Reading the interface of a minibinder and an anti-sigma factor antagonist

The starting design is a helical minibinder of 93 residues that rests its second, third and fourth helices against an anti-sigma factor antagonist from Chlamydiota.

Target: MGVGLRIELEEVEQRVILRIDGRIDAASAPILDRKINSLIDEQHTHLILDFTRTDYLSSAGMRVLLSAIKKLKPQKGGVVLFGASEEVLEVIRMAGFDKIFRIYSSEKEALQHQSPSK

Starting design: MEEEETEEEREEREEIRRQIRKLERKAEEVENDVARAKLRRFLRNLKRRLRPGPSTRPQRRIIRRFAAFVADILNDPELMEEWVEFIIEIQNR

The binder's Phe66 and Phe69 lie against a nonpolar patch formed by the target's Met94, Ala95 and Phe97. Around it, the binder's Arg61, Asp76 and Glu89 form salt bridges with the target's Glu87, Arg63 and Lys73, respectively. All structures and binding effects here are predicted by computer, not measured. Each trial changes the best binder so far, called the parent sequence.

Trial 1. Problem: What happens with Phe66Tyr in helix 3 and Asp76Tyr in the following loop? Solution: The variant is predicted to bind far more weakly and finds no reliable pose. One change brings a hydroxyl toward the target's nonpolar Met94 and Ala95; the other removes the charge paired with target Arg63. Either could be costly.

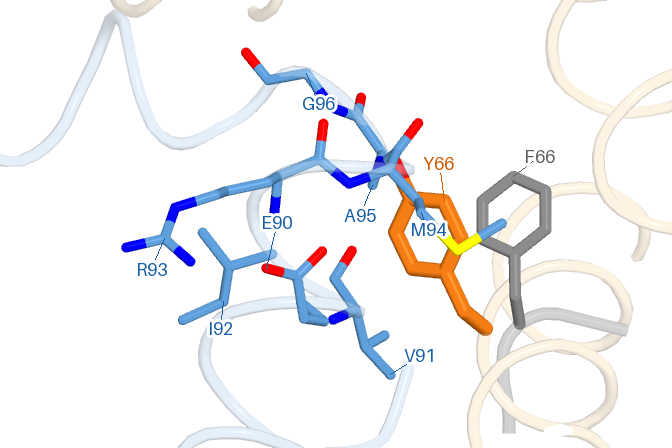
Phe66Tyr overlaid on the parent's pose near target Met94 and Ala95, with the old side chain gray, the new one orange and target residues blue. Each close-up shows one of several predicted models, with close polar atoms joined by dashes; the text counts only contacts that most of the models share.

Trial 2. Problem: How do Leu46Ala in helix 2 and Ala68Gly in helix 3 fare? Solution: They come out ahead in the prediction and join the parent sequence. Ala46 only grazes target Met94, where leucine nestled, and Gly68 newly brushes target Ser59. Binder Phe42 loses touch with target Gly96. These contacts do not explain the gain.

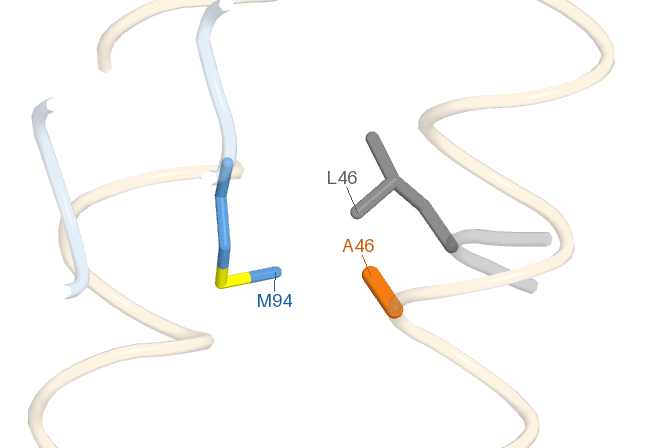
Leu46Ala beside target Met94.

Trial 3. Problem: What follows from Phe42Tyr in helix 2 and Ile87Val in helix 4? Solution: The design ranks far worse, with no dependable pose. Phe42 rests on target Ala95, while Ile87 has no lasting target contact. Shortening Ile87 might disturb the binder's own packing, but the cause is unresolved.

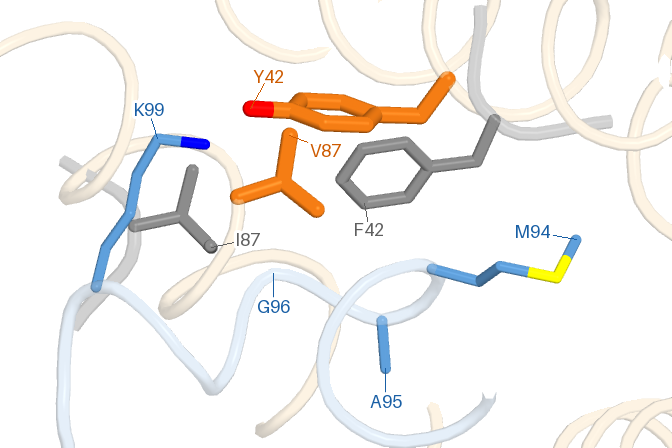
Phe42Tyr and Ile87Val overlaid on the parent's pose, with target Met94, Ala95, Gly96 and Lys99.

Trial 4. Problem: What do Ile62Gln in helix 3 and Glu89Asp in helix 4 do? Solution: The modelled interaction gets much weaker, and the placement becomes uncertain. Ile62 covers the target's Glu87, Glu90 and Val91, and Glu89 pairs with its Lys73. Polar glutamine may suit the valine poorly, and the shorter aspartate may fall short of the lysine.

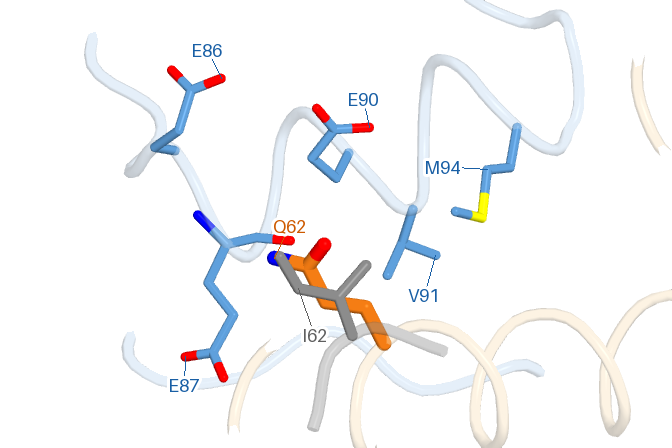
Ile62Gln near target Glu87, Glu90 and Val91.

Trial 5. Problem: How does helix 3 respond to Phe66Tyr with Phe69Glu? Solution: The pair is predicted to weaken binding greatly, leaving no trustworthy pose. Phe69 sits among the target's Ser59, Met62, Ala95 and Phe97. Burying a charge there is probably expensive, though Tyr66 may share the blame.

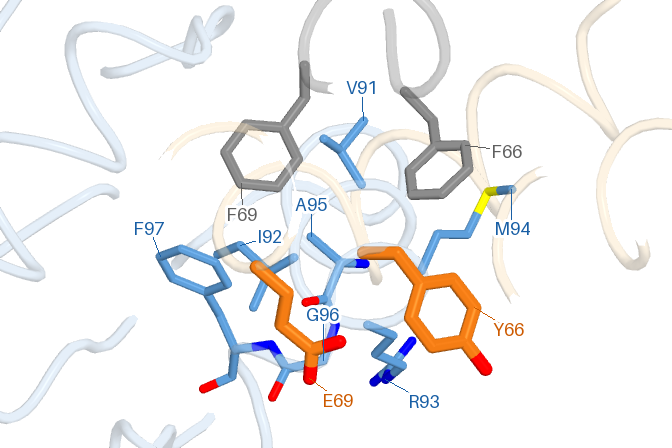
Phe69Glu and Phe66Tyr overlaid on the parent's pose, near target Met94, Ala95 and Phe97.

Trial 6. Problem: What about Phe42Tyr and Arg49His, both in helix 2? Solution: This variant ranks worse. Tyr42 still rests on target Ala95, but His49 gives up arginine's salt bridge to target Glu90 and its contact with Met94, plausibly because histidine is shorter and mostly neutral. Binder Trp83 also loses its hydrogen bond to the target's Ala95 backbone.

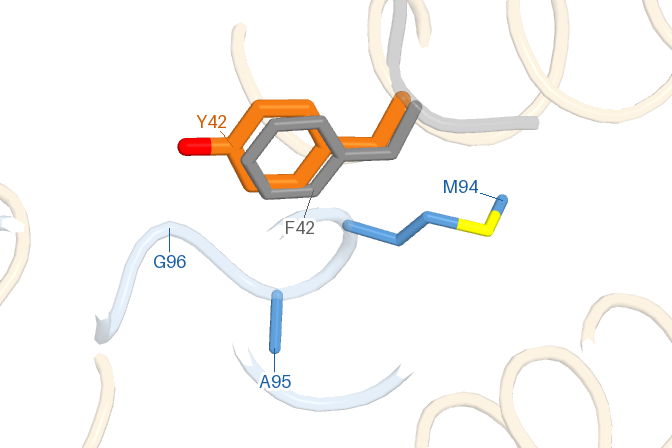
Phe42Tyr near target Met94, Ala95 and Gly96.

Trial 7. Problem: Where do Ala46Thr and Arg49Lys in helix 2 leave the design? Solution: It comes out behind in the prediction. Thr46, like alanine, just skims target Met94, and binder Phe42 regains target Gly96. Lys49 keeps Met94 but loses the bridge to target Glu90, suggesting that positive charge alone cannot replace arginine's reach.

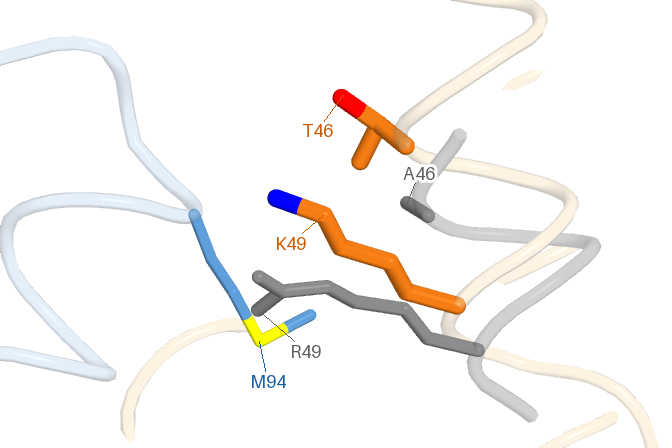
Arg49Lys and Ala46Thr beside target Met94, with the old binder overlaid on the new pose.

Trial 8. Problem: What comes of Phe66Tyr with Glu78Arg in helix 4? Solution: Binding is predicted to weaken. Tyr66 keeps target Met94 but loses Ala95, and Arg78 replaces a salt bridge to target Arg63 with a glancing, presumably repulsive approach. Binder Arg49 and Ile62 also slip off target Met94 and Glu87, respectively.

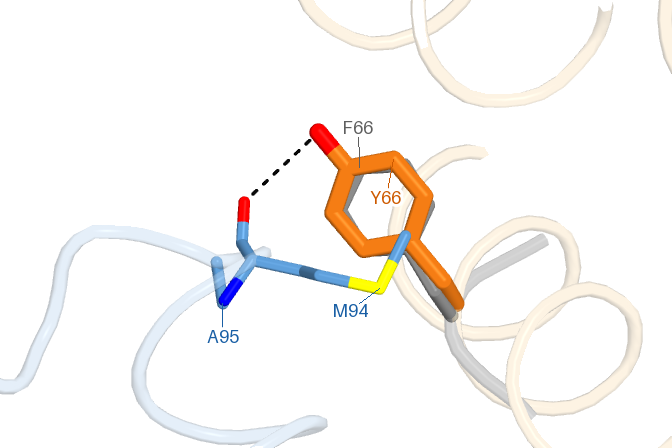
Phe66Tyr beside target Met94 and Ala95.

Trial 9. Problem: How do Ala46Leu and Arg49Tyr in helix 2 compare with the parent sequence? Solution: They rank far worse, and no convincing pose emerges. Leucine restores bulk near target Met94, undoing part of trial 2, while tyrosine cannot form a salt bridge with target Glu90. Both may contribute.

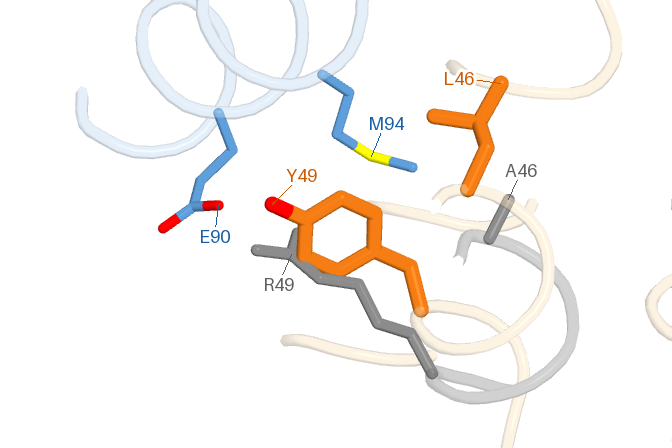
Arg49Tyr and Ala46Leu overlaid on the parent's pose, near target Glu90 and Met94.

Trial 10. Problem: What if Phe42Tyr accompanies Glu82Ala in helix 4? Solution: The prediction stays about level, so the parent sequence stands. Tyr42 only brushes target Met94 and Ala95, while Ala82 settles against target Leu66 and Lys70, which glutamate merely grazed. A loss and a gain may cancel.

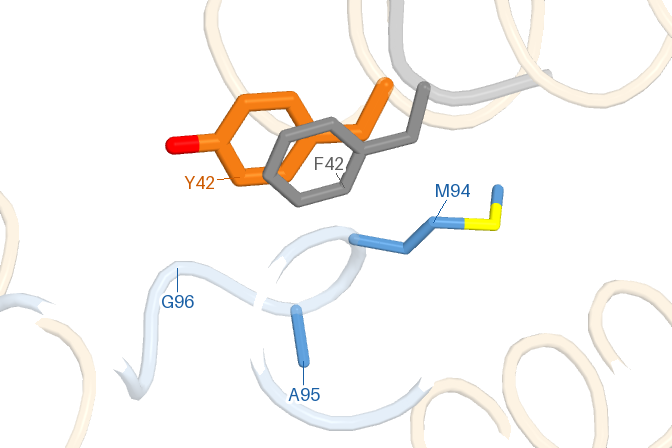
Phe42Tyr with target Met94, Ala95 and Gly96.

Trial 11. Problem: And Phe42Tyr with Ile62Ala in helix 3? Solution: Predicted binding is about unchanged, and neither change is kept. Tyr42 holds target Ala95, Ala62 retains target Glu90 but not Glu87 or Val91, and binder Trp83 loses its hydrogen bond. Isoleucine's full bulk appears dispensable.

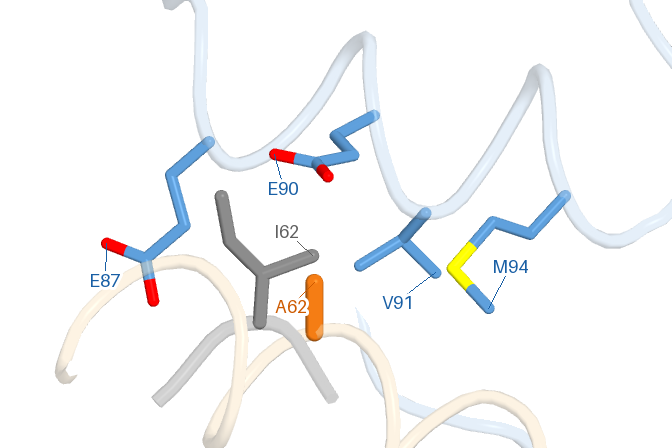
Ile62Ala near target Glu87, Glu90 and Val91.

Trial 12. Problem: What is the effect of Phe69Val in helix 3 and Phe86Ile in helix 4? Solution: The design ranks about the same and is set aside. Val69 keeps only target Ser59. Ile86 keeps target Ile100 but leaves Leu66, Ile69 and Lys70. Both remain nonpolar, yet the contacts do not explain why shedding so much costs so little.

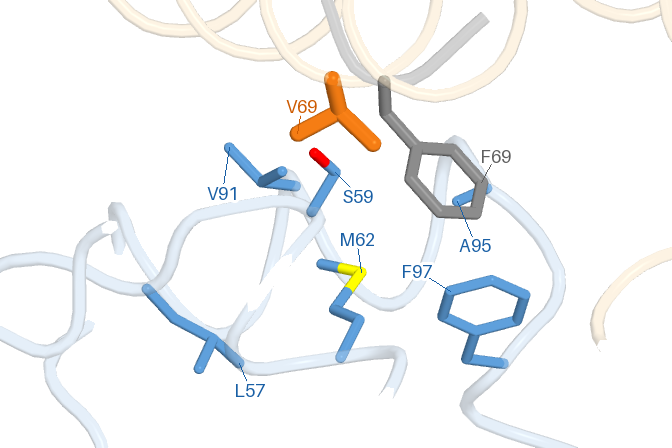
Phe69Val among target Ser59, Met62, Ala95 and Phe97.

Trial 13. Problem: How does helix 4 take Leu79Trp and Glu82Lys? Solution: The modelled interaction holds roughly steady, leaving the parent sequence in place. The larger Trp79 adds target Leu66 to its contact with Arg63, while Lys82 loses glutamate's faint touch on target Leu66 and Lys70. Binder Trp83 loses its hydrogen bond and binder Ile90 leaves target Lys99, perhaps offsetting any gain.

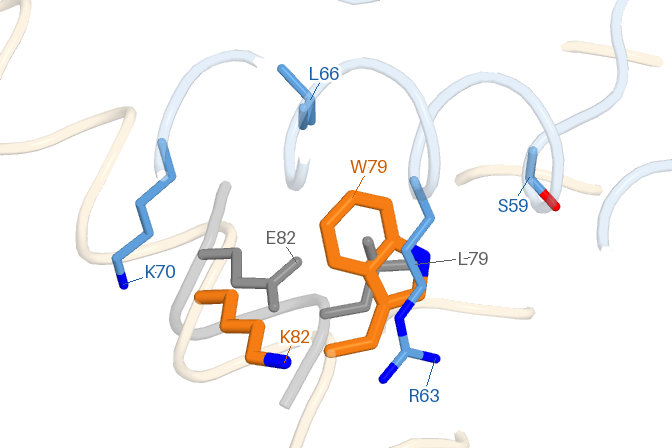
Leu79Trp and Glu82Lys near target Arg63, Leu66 and Lys70.

Trial 14. Problem: What results from Arg61His and Ile62Phe in helix 3? Solution: The variant falls far behind in the prediction, without a credible pose. Histidine is ill suited to arginine's salt bridge with target Glu87, and a rigid ring at 62 may crowd target Glu90 and Val91.

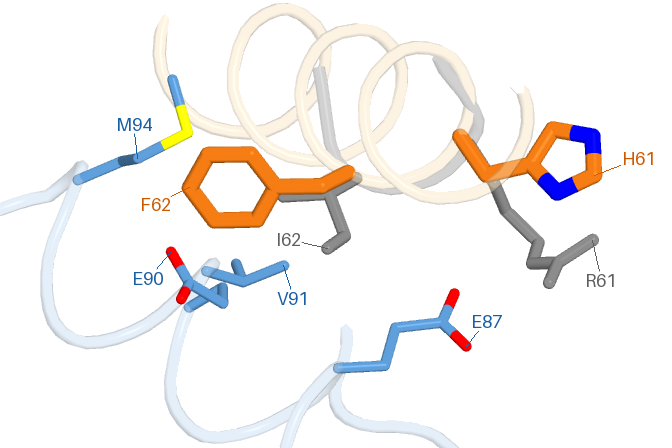
Ile62Phe and Arg61His overlaid on the parent's pose, near target Glu87, Glu90 and Val91.

Trial 15. Problem: What do Phe66Met in helix 3 and Glu82Asp in helix 4 bring? Solution: The design is predicted to bind more weakly. Met66 keeps target Met94 but loses Ala95. Asp82 gains a salt bridge to target Lys70, and binder Phe42 reaches target Met94, so the contacts give no clear explanation.

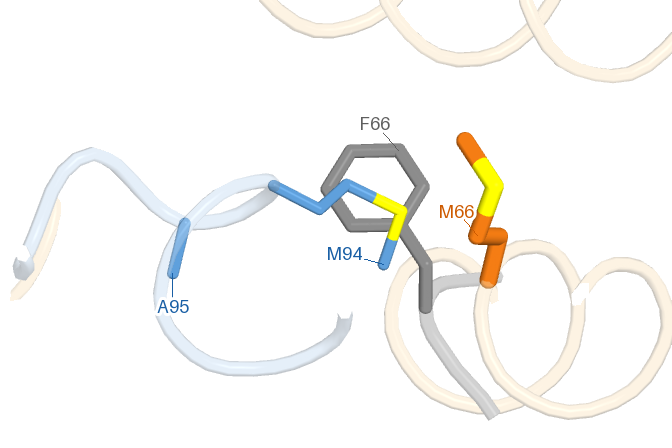
Phe66Met beside target Met94 and Ala95.

Trial 16. Problem: What happens with Ile62Met and Phe66Met together in helix 3? Solution: The variant is predicted to bind far more tightly and becomes the parent sequence. The pose shifts: binder Met62 touches only target Glu87, Met66 has no lasting target contact, and Phe42 now lies across the target's Glu90, Val91 and Met94. Binder Arg49 leaves target Met94, Arg61 loses its salt bridge, and Arg65 leaves target Val91. The flexible methionines may permit a better seating; since Met66 also appears in trial 15, its effect seems to depend on context.

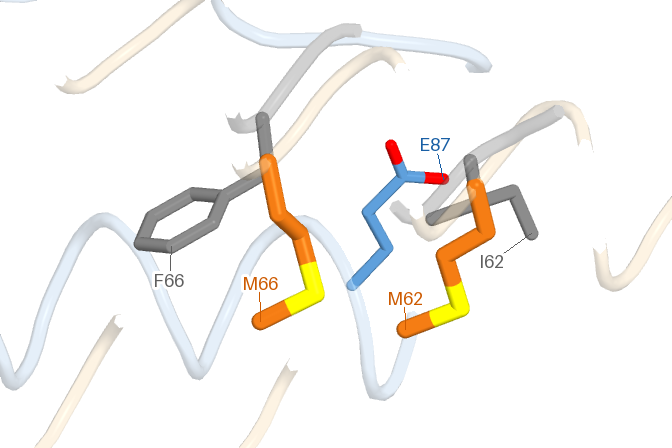
Ile62Met and Phe66Met with target Glu87, the old binder overlaid on the new pose.

Trial 17. Problem: How do Phe69Tyr in helix 3 and Asp76Glu in the loop fare? Solution: They rank far worse, and the pose is no longer reliable. Phe69 now sits among the target's Ser58, Ser59, Met62, Val91 and Met94, where a hydroxyl may not fit. Glutamate keeps the charge but may misalign the bridge to target Arg63.

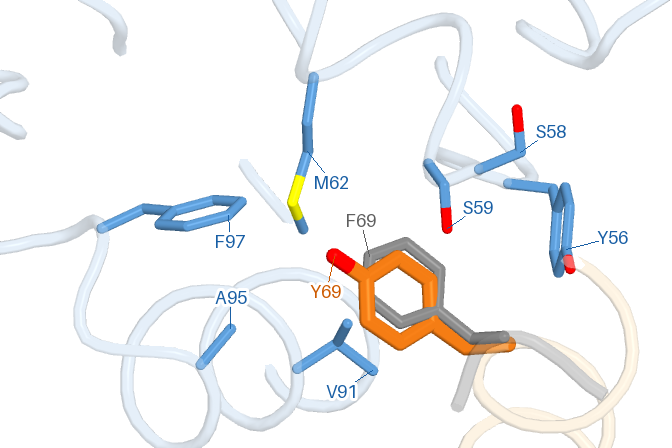
Phe69Tyr among target Ser58, Ser59, Met62 and Val91.

Trial 18. Problem: What follows from Pro58Arg and Arg65Glu in helix 3? Solution: The modelled interaction gets much weaker. Arg58 reaches target Glu87, where proline had no lasting contact. Glu65 gains hydrogen bonds to target Tyr56 and the Ser59 backbone but loses arginine's bridge to Glu87. Binder Phe42 and Phe69 shed contacts, and binder Arg61 nears the like-charged target Arg23, probably outweighing the new bonds.

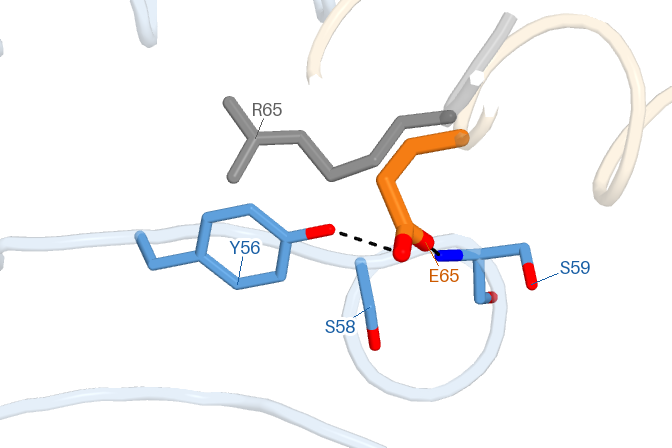
Arg65Glu near target Tyr56, Ser58 and Ser59, with the old binder overlaid on the new pose.

Trial 19. Problem: What does Phe42Tyr do alongside Pro58Arg? Solution: The pair comes out far behind in the prediction. Tyr42 keeps target Met94 but loses Glu90 and Val91, and Arg58 just grazes target Glu87. Binder Asp72 gains a hydrogen bond to target Ser59, while binder Trp83 loosens against target Ala95. The hydroxyl may fit this pose poorly, though Arg58 is common to both recent setbacks.

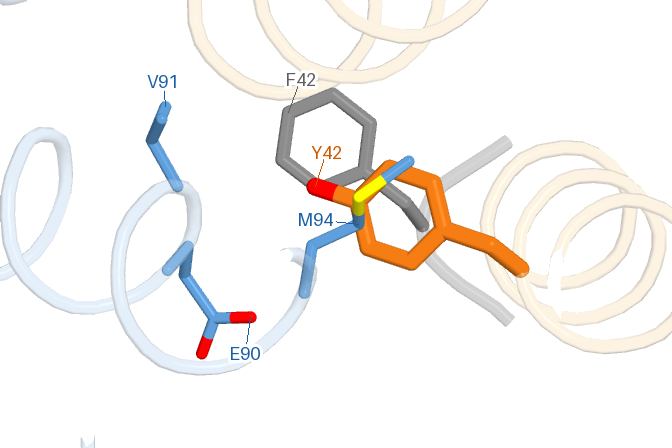
Phe42Tyr near target Glu90, Val91 and Met94.

The best design comes from trial 16 and carries Leu46Ala, Ile62Met, Phe66Met and Ala68Gly. It ranks far better than the start, with a confidently predicted interface.

Final design: MEEEETEEEREEREEIRRQIRKLERKAEEVENDVARAKLRRFLRNAKRRLRPGPSTRPQRRMIRRMAGFVADILNDPELMEEWVEFIIEIQNR

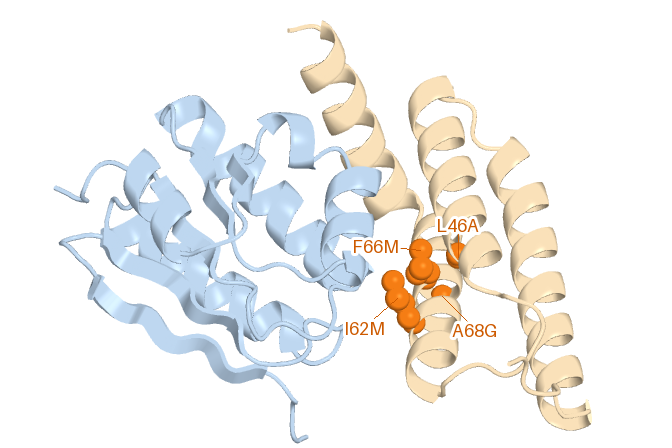
The final complex, with the target pale blue, the binder pale orange and side chains that differ from the start as orange spheres.

The predictions favor nonpolar binder side chains at the center: Phe42 over the target's Val91 and Met94, Phe69 beside its Met62, Trp83 hydrogen-bonded to its Ala95 backbone, and Phe86 against its Leu66, Phe97 and Ile100. They also favor a small residue at 46 paired with glycine at 68, and methionines together at 62 and 66.

At the rim, they favor complementary charges: binder Arg49 and Arg65 facing the target's Glu86, Glu87 and Glu90, Asp76 and Glu82 facing its Arg63, and Glu89 facing its Lys73. Designs rank worse when they replace Arg49 or Asp76, put tyrosine at 66, glutamate or tyrosine at 69, or arginine at 58, and tyrosine at 42 never yields a predicted gain. Because every change comes with a partner, these preferences are inferences from pairs.